Researcher: What surface does this nanobody cover on its target, an ArsR/SmtB family transcription factor from Roseibium?

Target: MIENDIFRALADPTRRSIFEKLANGGKNASELRQGMEISQPAMSQHLAILRKAQLVREERQGRFVNYSVDPKGVTHIAQWFAKYRAFWPARVEALKDLLKEMDQ

Starting nanobody: QVQLVESGGGLVQAGGSLRLSCAVSGRTFSNANMGWFRQAPGKEREFVATILQSIRLTLYADSVKGRFTISRDTAKNMVFLQMNSLKIEDTALYYCAVAPSGSILEWFLAFDELYWGQGTQVTVSS

Modelled complex:
Amino acid sequence: MIENDIFRALADPTRRSIFEKLANGGKNASELRQGMEISQPAMSQHLAILRKAQLVREERQGRFVNYSVDPKGVTHIAQWFAKYRAFWPARVEALKDLLKEMDQ
Amino acid sequence: QVQLVESGGGLVQAGGSLRLSCAVSGRTFSNANMGWFRQAPGKEREFVATILQSIRLTLYADSVKGRFTISRDTAKNMVFLQMNSLKIEDTALYYCAVAPSGSILEWFLAFDELYWGQGTQVTVSS
Repeated sequence: MIENDIFRALADPTRRSIFEKLANGGKNASELRQGMEISQPAMSQHLAILRKAQLVREERQGRFVNYSVDPKGVTHIAQWFAKYRAFWPARVEALKDLLKEMDQ
Repeated sequence: QVQLVESGGGLVQAGGSLRLSCAVSGRTFSNANMGWFRQAPGKEREFVATILQSIRLTLYADSVKGRFTISRDTAKNMVFLQMNSLKIEDTALYYCAVAPSGSILEWFLAFDELYWGQGTQVTVSS
């Protein structure tokens, strides 16, 4: 299921950071690695996982590959939250109430 | 400091149209994600439409696709919802919301961190 791929891909903090960096504009792998202490093979593996989950897409620009957020993955996220938020009103409200009581 | 004021609601016959406006003041949100939600009596607040500004993506709930159009005037710090072919089940209090950042994940996960308006009532009659 694509939902499982999406949640598995986003469970890793590094992949969440990569996804949000791309949400601010398309980048090649070298640009993504700037400010991140990960190897080129590790970045390639993260990008492959994100691409399989339909969260990231690639486009060849000459000899470089440009990565950007894939609307298909974002659409699946939006549909999932719209669907399951309606199923969890009591759970969400109960959690909010508990947190307010603890955060005096 | 930050205020959202919705307007443009009212009573309309089924098949009619309305245009909602949301004026955002107190802070400029050049790259913020924005959207519309609605809440019918006795129901949970539900997603209607969003603009994910940083990736120029517009998303709609399945129930409103093809009938509603979200748009934005960034210079005026406003967001709009054009509602066509209105149905009785569209009756609800409509809220606009804006995120404090351009993060896609925060828009979906940090619901309590969003700025919300007070809502504008849309009532669709037969």

Modeller: A mostly helical, largely nonpolar face with charged edges. The binder's CDR2 lies over target Ala23, Val69, Pro71, Val74 and Thr75, while CDR3 reaches from Phe19 and Glu20 to Phe81 and Lys96. Numbering is sequential along each chain. All structures and outcomes here are model predictions, and experiments might disagree.

Researcher: What does p.Leu59Lys do in the binder's CDR2?

Modeller: It underperforms badly in silico. Leu59 rests against target Thr75, whereas the lysine mutant has no reliable placement. A charge is probably costly beside this nonpolar patch.

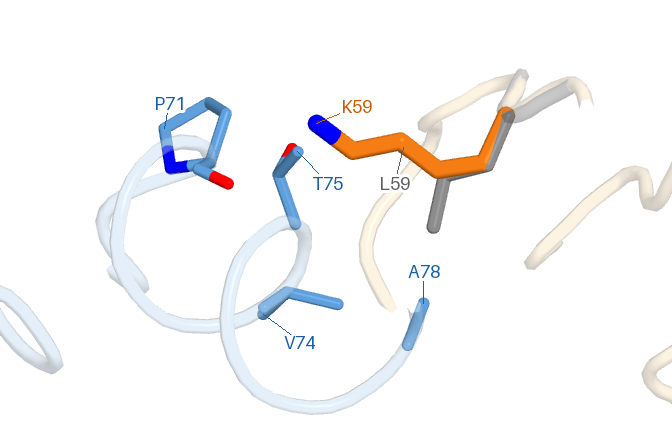
p.Leu59Lys overlaid on the earlier pose near target Val74 and Thr75, with the old side chain gray, the new orange and target residues blue. Here and below, any dashes link polar atoms that lie close in one sampled model; the text counts only contacts that most of the models share.

Researcher: And p.Leu52Phe, in the same loop?

Modeller: That replacement is computed to be favorable, and becomes the running best. Leucine only grazes target Val74, while phenylalanine packs against it, so the larger ring seems to close a gap.

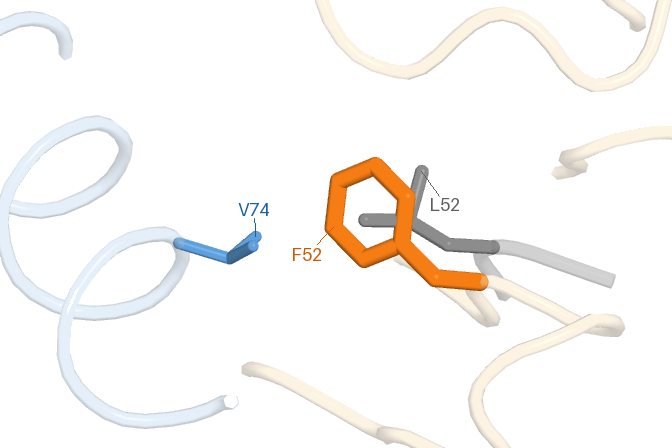
p.Leu52Phe beside target Val74.

Researcher: How about p.Ile55Trp in CDR2 with p.Leu105His in CDR3?

Modeller: By the model, this mutant is far less likely to bind. Ile55 touches target Val69, and Leu105 lies against target Arg16, Phe19 and Glu20. No convincing pose remains. Tryptophan's bulk or histidine's polarity could be responsible.

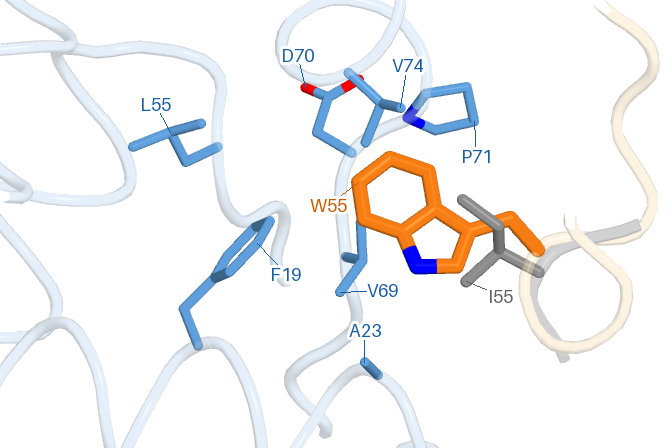
p.Ile55Trp overlaid on the earlier pose near target Ala23 and Val69.

Researcher: What about p.Ser103Ala and p.Leu109Asp, both in CDR3?

Modeller: Together they are computed to be strongly unfavorable. Ser103 hydrogen-bonds to target Glu20, and Leu109 packs against target Phe81, its backbone bonding to Lys96. The mutant finds no dependable pose, perhaps because alanine lacks the hydroxyl, or because aspartate puts charge beside an aromatic ring.

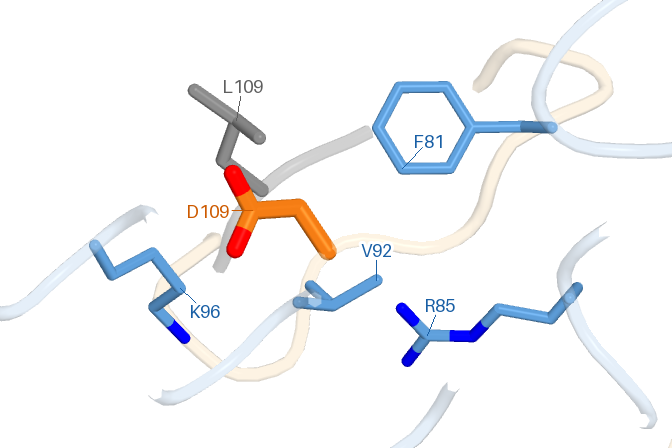
p.Leu109Asp overlaid on the earlier pose near target Phe81 and Lys96.

Researcher: How does p.Phe52Tyr fare with p.Ala110Thr in CDR3?

Modeller: It falls far below the running best in silico. Phe52 sits on target Val74, and Ala110 just brushes target Lys96. The mutant's placement is uncertain. A buried tyrosine hydroxyl or a crowding threonine might explain that.

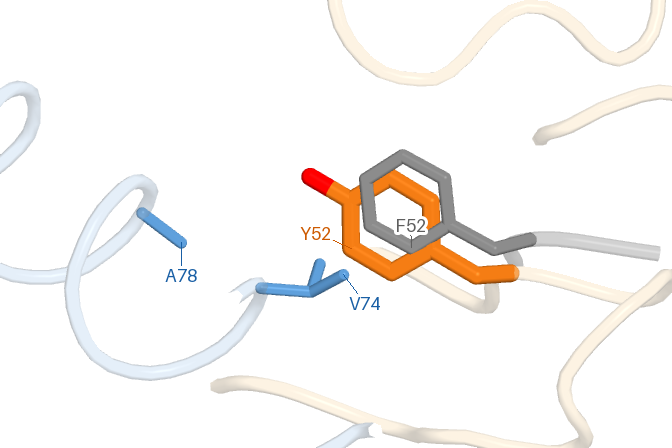
p.Phe52Tyr near target Val74 and Ala78.

Researcher: What happens with p.Leu59Phe and CDR3's p.Phe108Asp?

Modeller: Binding becomes much less likely, by the model. Leu59 covers target Val74 and Thr75, and Phe108 nestles against target Ile77, Ala78 and Phe81. No clear pose survives. Aspartate suits that greasy surface poorly, though the ring at 59 may contribute.

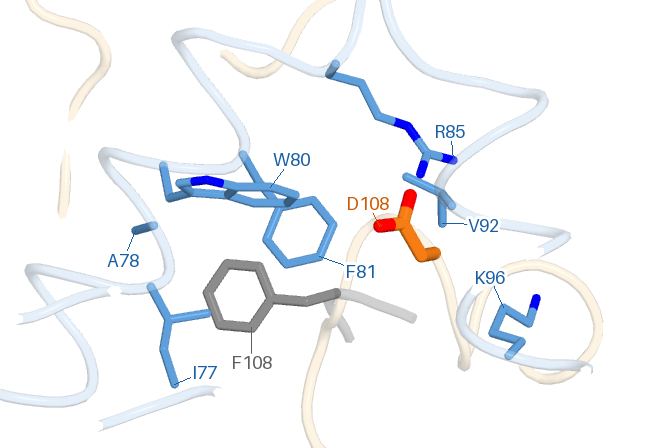
p.Phe108Asp overlaid on the earlier pose near target Ile77, Ala78 and Phe81.

Researcher: And p.Leu105Gly with p.Phe108Leu?

Modeller: The pair is computed to be very unfavorable, with no trustworthy pose. Glycine removes the side chain lying on target Phe19, and leucine offers target Ile77 and Phe81 less surface than phenylalanine. Lost nonpolar packing is a plausible cause.

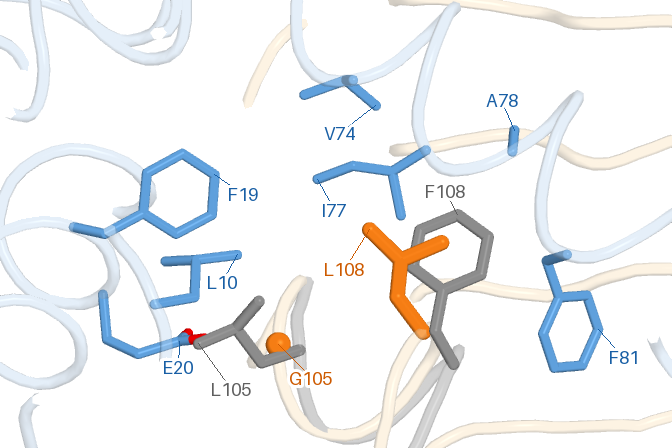
p.Leu105Gly and p.Phe108Leu near target Phe19, Ile77 and Phe81.

Researcher: What of p.Phe29Ser in CDR1 with p.Phe111Leu in CDR3?

Modeller: They perform about level with the running best in silico, and are not kept. Neither position holds a steady target contact here, before or after, which fits the indifference.

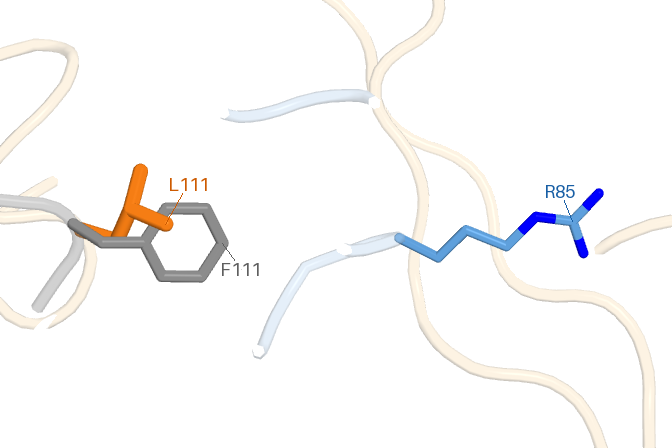
p.Phe111Leu near target Arg85.

Researcher: How do p.Ser54Asn and p.Leu57Phe do in CDR2?

Modeller: This mutant outperforms the running best in silico and replaces it. Ser54 hydrogen-bonds to the backbone of target Ala23, whereas asparagine bonds to and packs against target Asn24. Phe57 keeps leucine's contacts with target Pro71 and Val74, perhaps covering them more fully. Binder Leu109 loses its backbone bond to target Lys96. Either replacement could supply the gain.

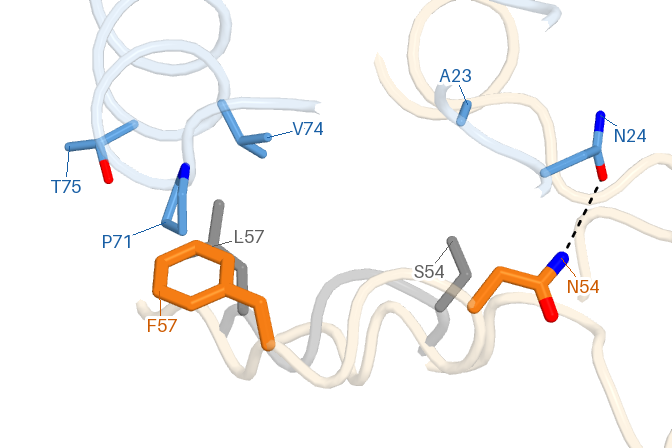
p.Ser54Asn and p.Leu57Phe near target Asn24, Pro71 and Val74.

Researcher: What about p.Ile55Leu with p.Phe111Leu?

Modeller: The model rates it less likely to bind. Ile55 touches target Ala23 and Val69, but leucine keeps only Val69. Phe111 now packs against target Arg85, which leucine scarcely reaches. Either loss may matter.

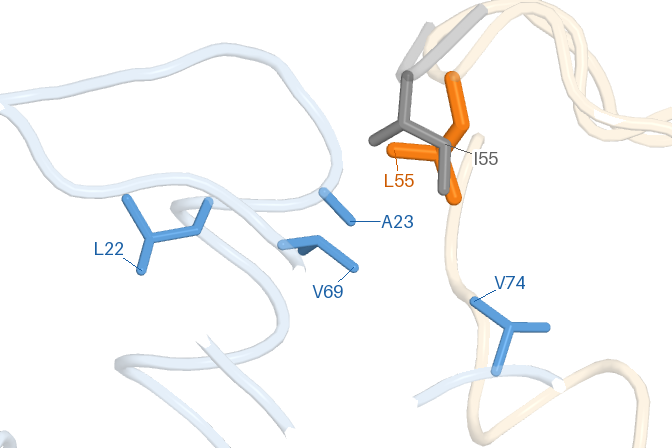
p.Ile55Leu near target Ala23 and Val69.

Researcher: And p.Ile55Val with p.Leu105Asp?

Modeller: That mutant underperforms severely in silico and has no settled pose. Valine shortens the side chain touching target Ala23 and Val69. Aspartate puts negative charge where Leu105 meets target Phe19 and Glu20, so repulsion is plausible, though its effect is not isolated.

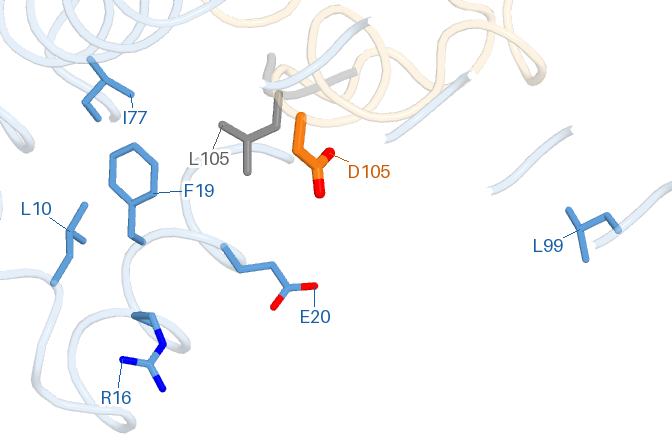
p.Leu105Asp near target Arg16, Phe19 and Glu20.

Researcher: What does p.Phe111Trp do alone?

Modeller: It is computed to be roughly neutral, so Phe111 stays. Both rings lie against target Arg85, and the larger one apparently adds nothing useful.

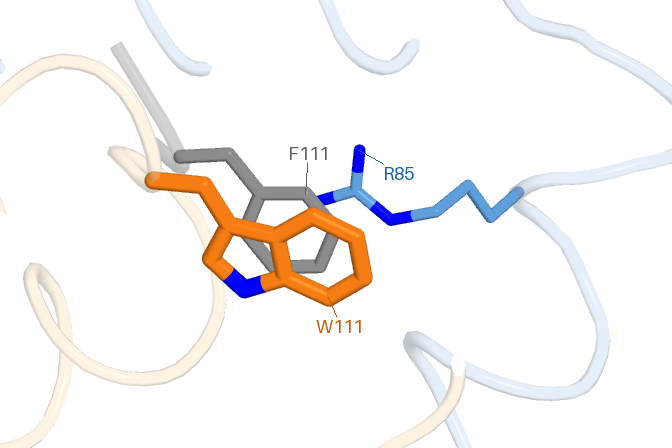
p.Phe111Trp beside target Arg85.

Researcher: How about p.Asn54Ser with p.Phe57Ile?

Modeller: The combination is computed to be unfavorable. Serine still touches target Asn24 but lacks the hydrogen bond. Isoleucine keeps target Pro71 and trades Val74 for Val69. This suggests that the amide, the ring or both are useful.

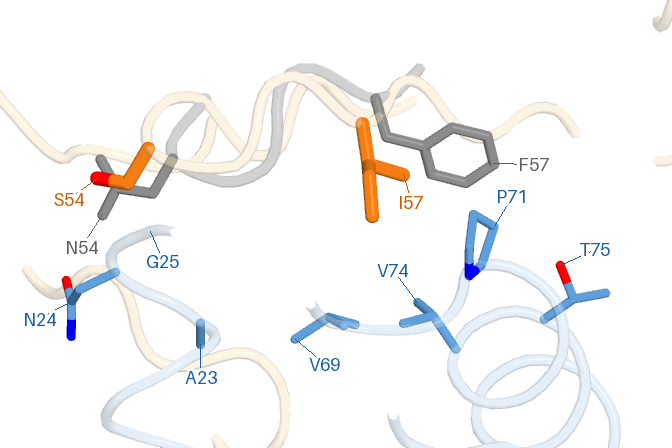
p.Asn54Ser and p.Phe57Ile near target Asn24, Val69, Pro71 and Val74.

Researcher: And p.Phe57Gly by itself?

Modeller: By the model, it is far less likely to bind. The ring covering target Pro71 and Val74 is gone, and no credible pose remains. This position appears to need a substantial nonpolar side chain, though glycine may also loosen the loop.

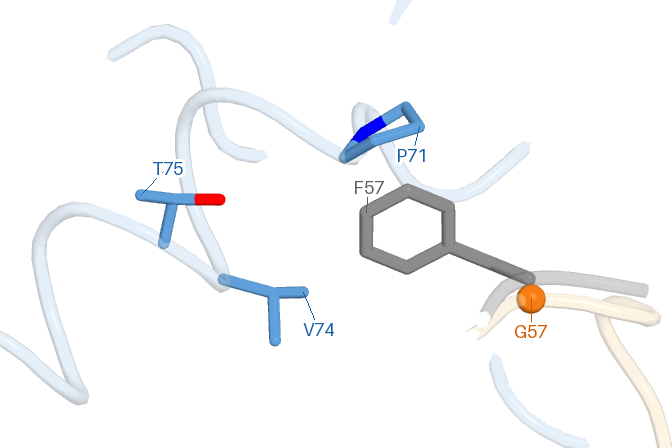
p.Phe57Gly near target Pro71, Val74 and Thr75.

Researcher: What comes of p.Leu59Pro with p.Phe108Tyr?

Modeller: It underperforms in silico. Proline gives up leucine's contact with target Thr75. Tyrosine keeps target Val74, Ile77 and Ala78, but loses Phe81 and a backbone hydrogen bond to Arg85. The hydroxyl may shift the ring, or proline may distort CDR2.

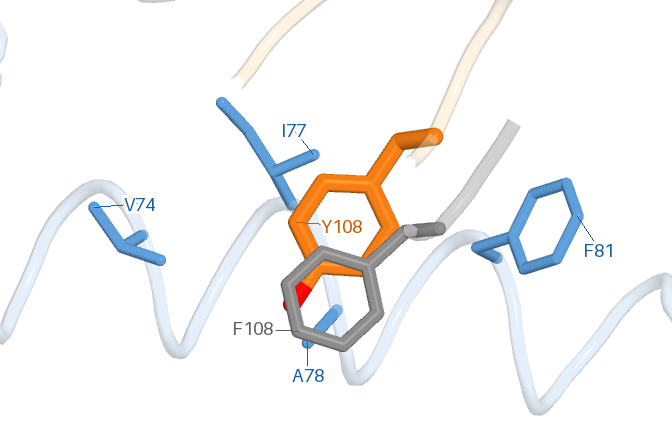
p.Phe108Tyr near target Val74, Ile77, Ala78 and Phe81.

Researcher: What about p.Ala99Gly and p.Glu106Gly in CDR3?

Modeller: This mutant is more likely to bind, by the model, and becomes the running best. Neither position steadily touches the target before or after, so their contacts don't explain it. Binder Leu105 does gain a contact with target Met102, possibly because the glycines let the loop settle differently.

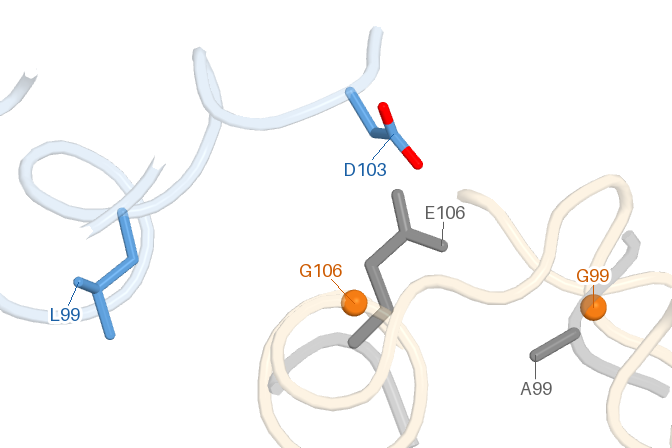
p.Ala99Gly and p.Glu106Gly, with target Leu99 and Asp103.

Researcher: Which design is best overall?

Modeller: The one carrying p.Leu52Phe, p.Ser54Asn, p.Leu57Phe, p.Ala99Gly and p.Glu106Gly. It far outperforms the starting nanobody in silico, with moderate confidence in its predicted interface.

Its sequence: QVQLVESGGGLVQAGGSLRLSCAVSGRTFSNANMGWFRQAPGKEREFVATIFQNIRFTLYADSVKGRFTISRDTAKNMVFLQMNSLKIEDTALYYCAVGPSGSILGWFLAFDELYWGQGTQVTVSS

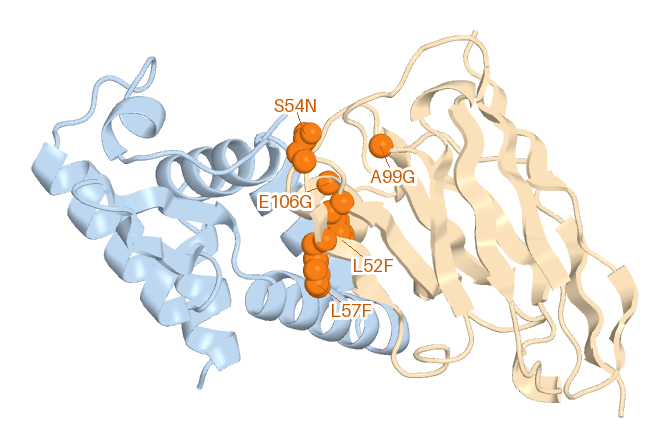
The final complex, target pale blue and binder pale orange, with side chains that differ from the start as orange spheres.

Researcher: So what does this target want from a binder?

Modeller: The predictions favor broad nonpolar packing with polar partners at the edges. In CDR2, that means phenylalanines at 52 and 57 over target Val74 and Pro71, Ile55 against Ala23 and Val69, and Leu59 on Thr75. In CDR3, binder Ile104 and Leu105 cover target Phe19, while Phe108 and Leu109 gather around target Phe81. Either phenylalanine or tryptophan at 111 suits target Arg85.

At the edges, binder Asn54 hydrogen-bonds to target Asn24. Binder Ser103 and the backbone of 104 and 105 bond to target Glu20, and binder Asp112 forms salt bridges with target Lys96 and Lys100. Glycines at binder positions 99 and 106 are favored as a pair.

The clearest things to avoid are lysine at binder position 59 and glycine at 57. Mutants with aspartate at 105, 108 or 109, tyrosine at 52 or 108, or a substitute for Ile55 are also disfavored, though each of those replacements comes paired with another, so its own cost is uncertain.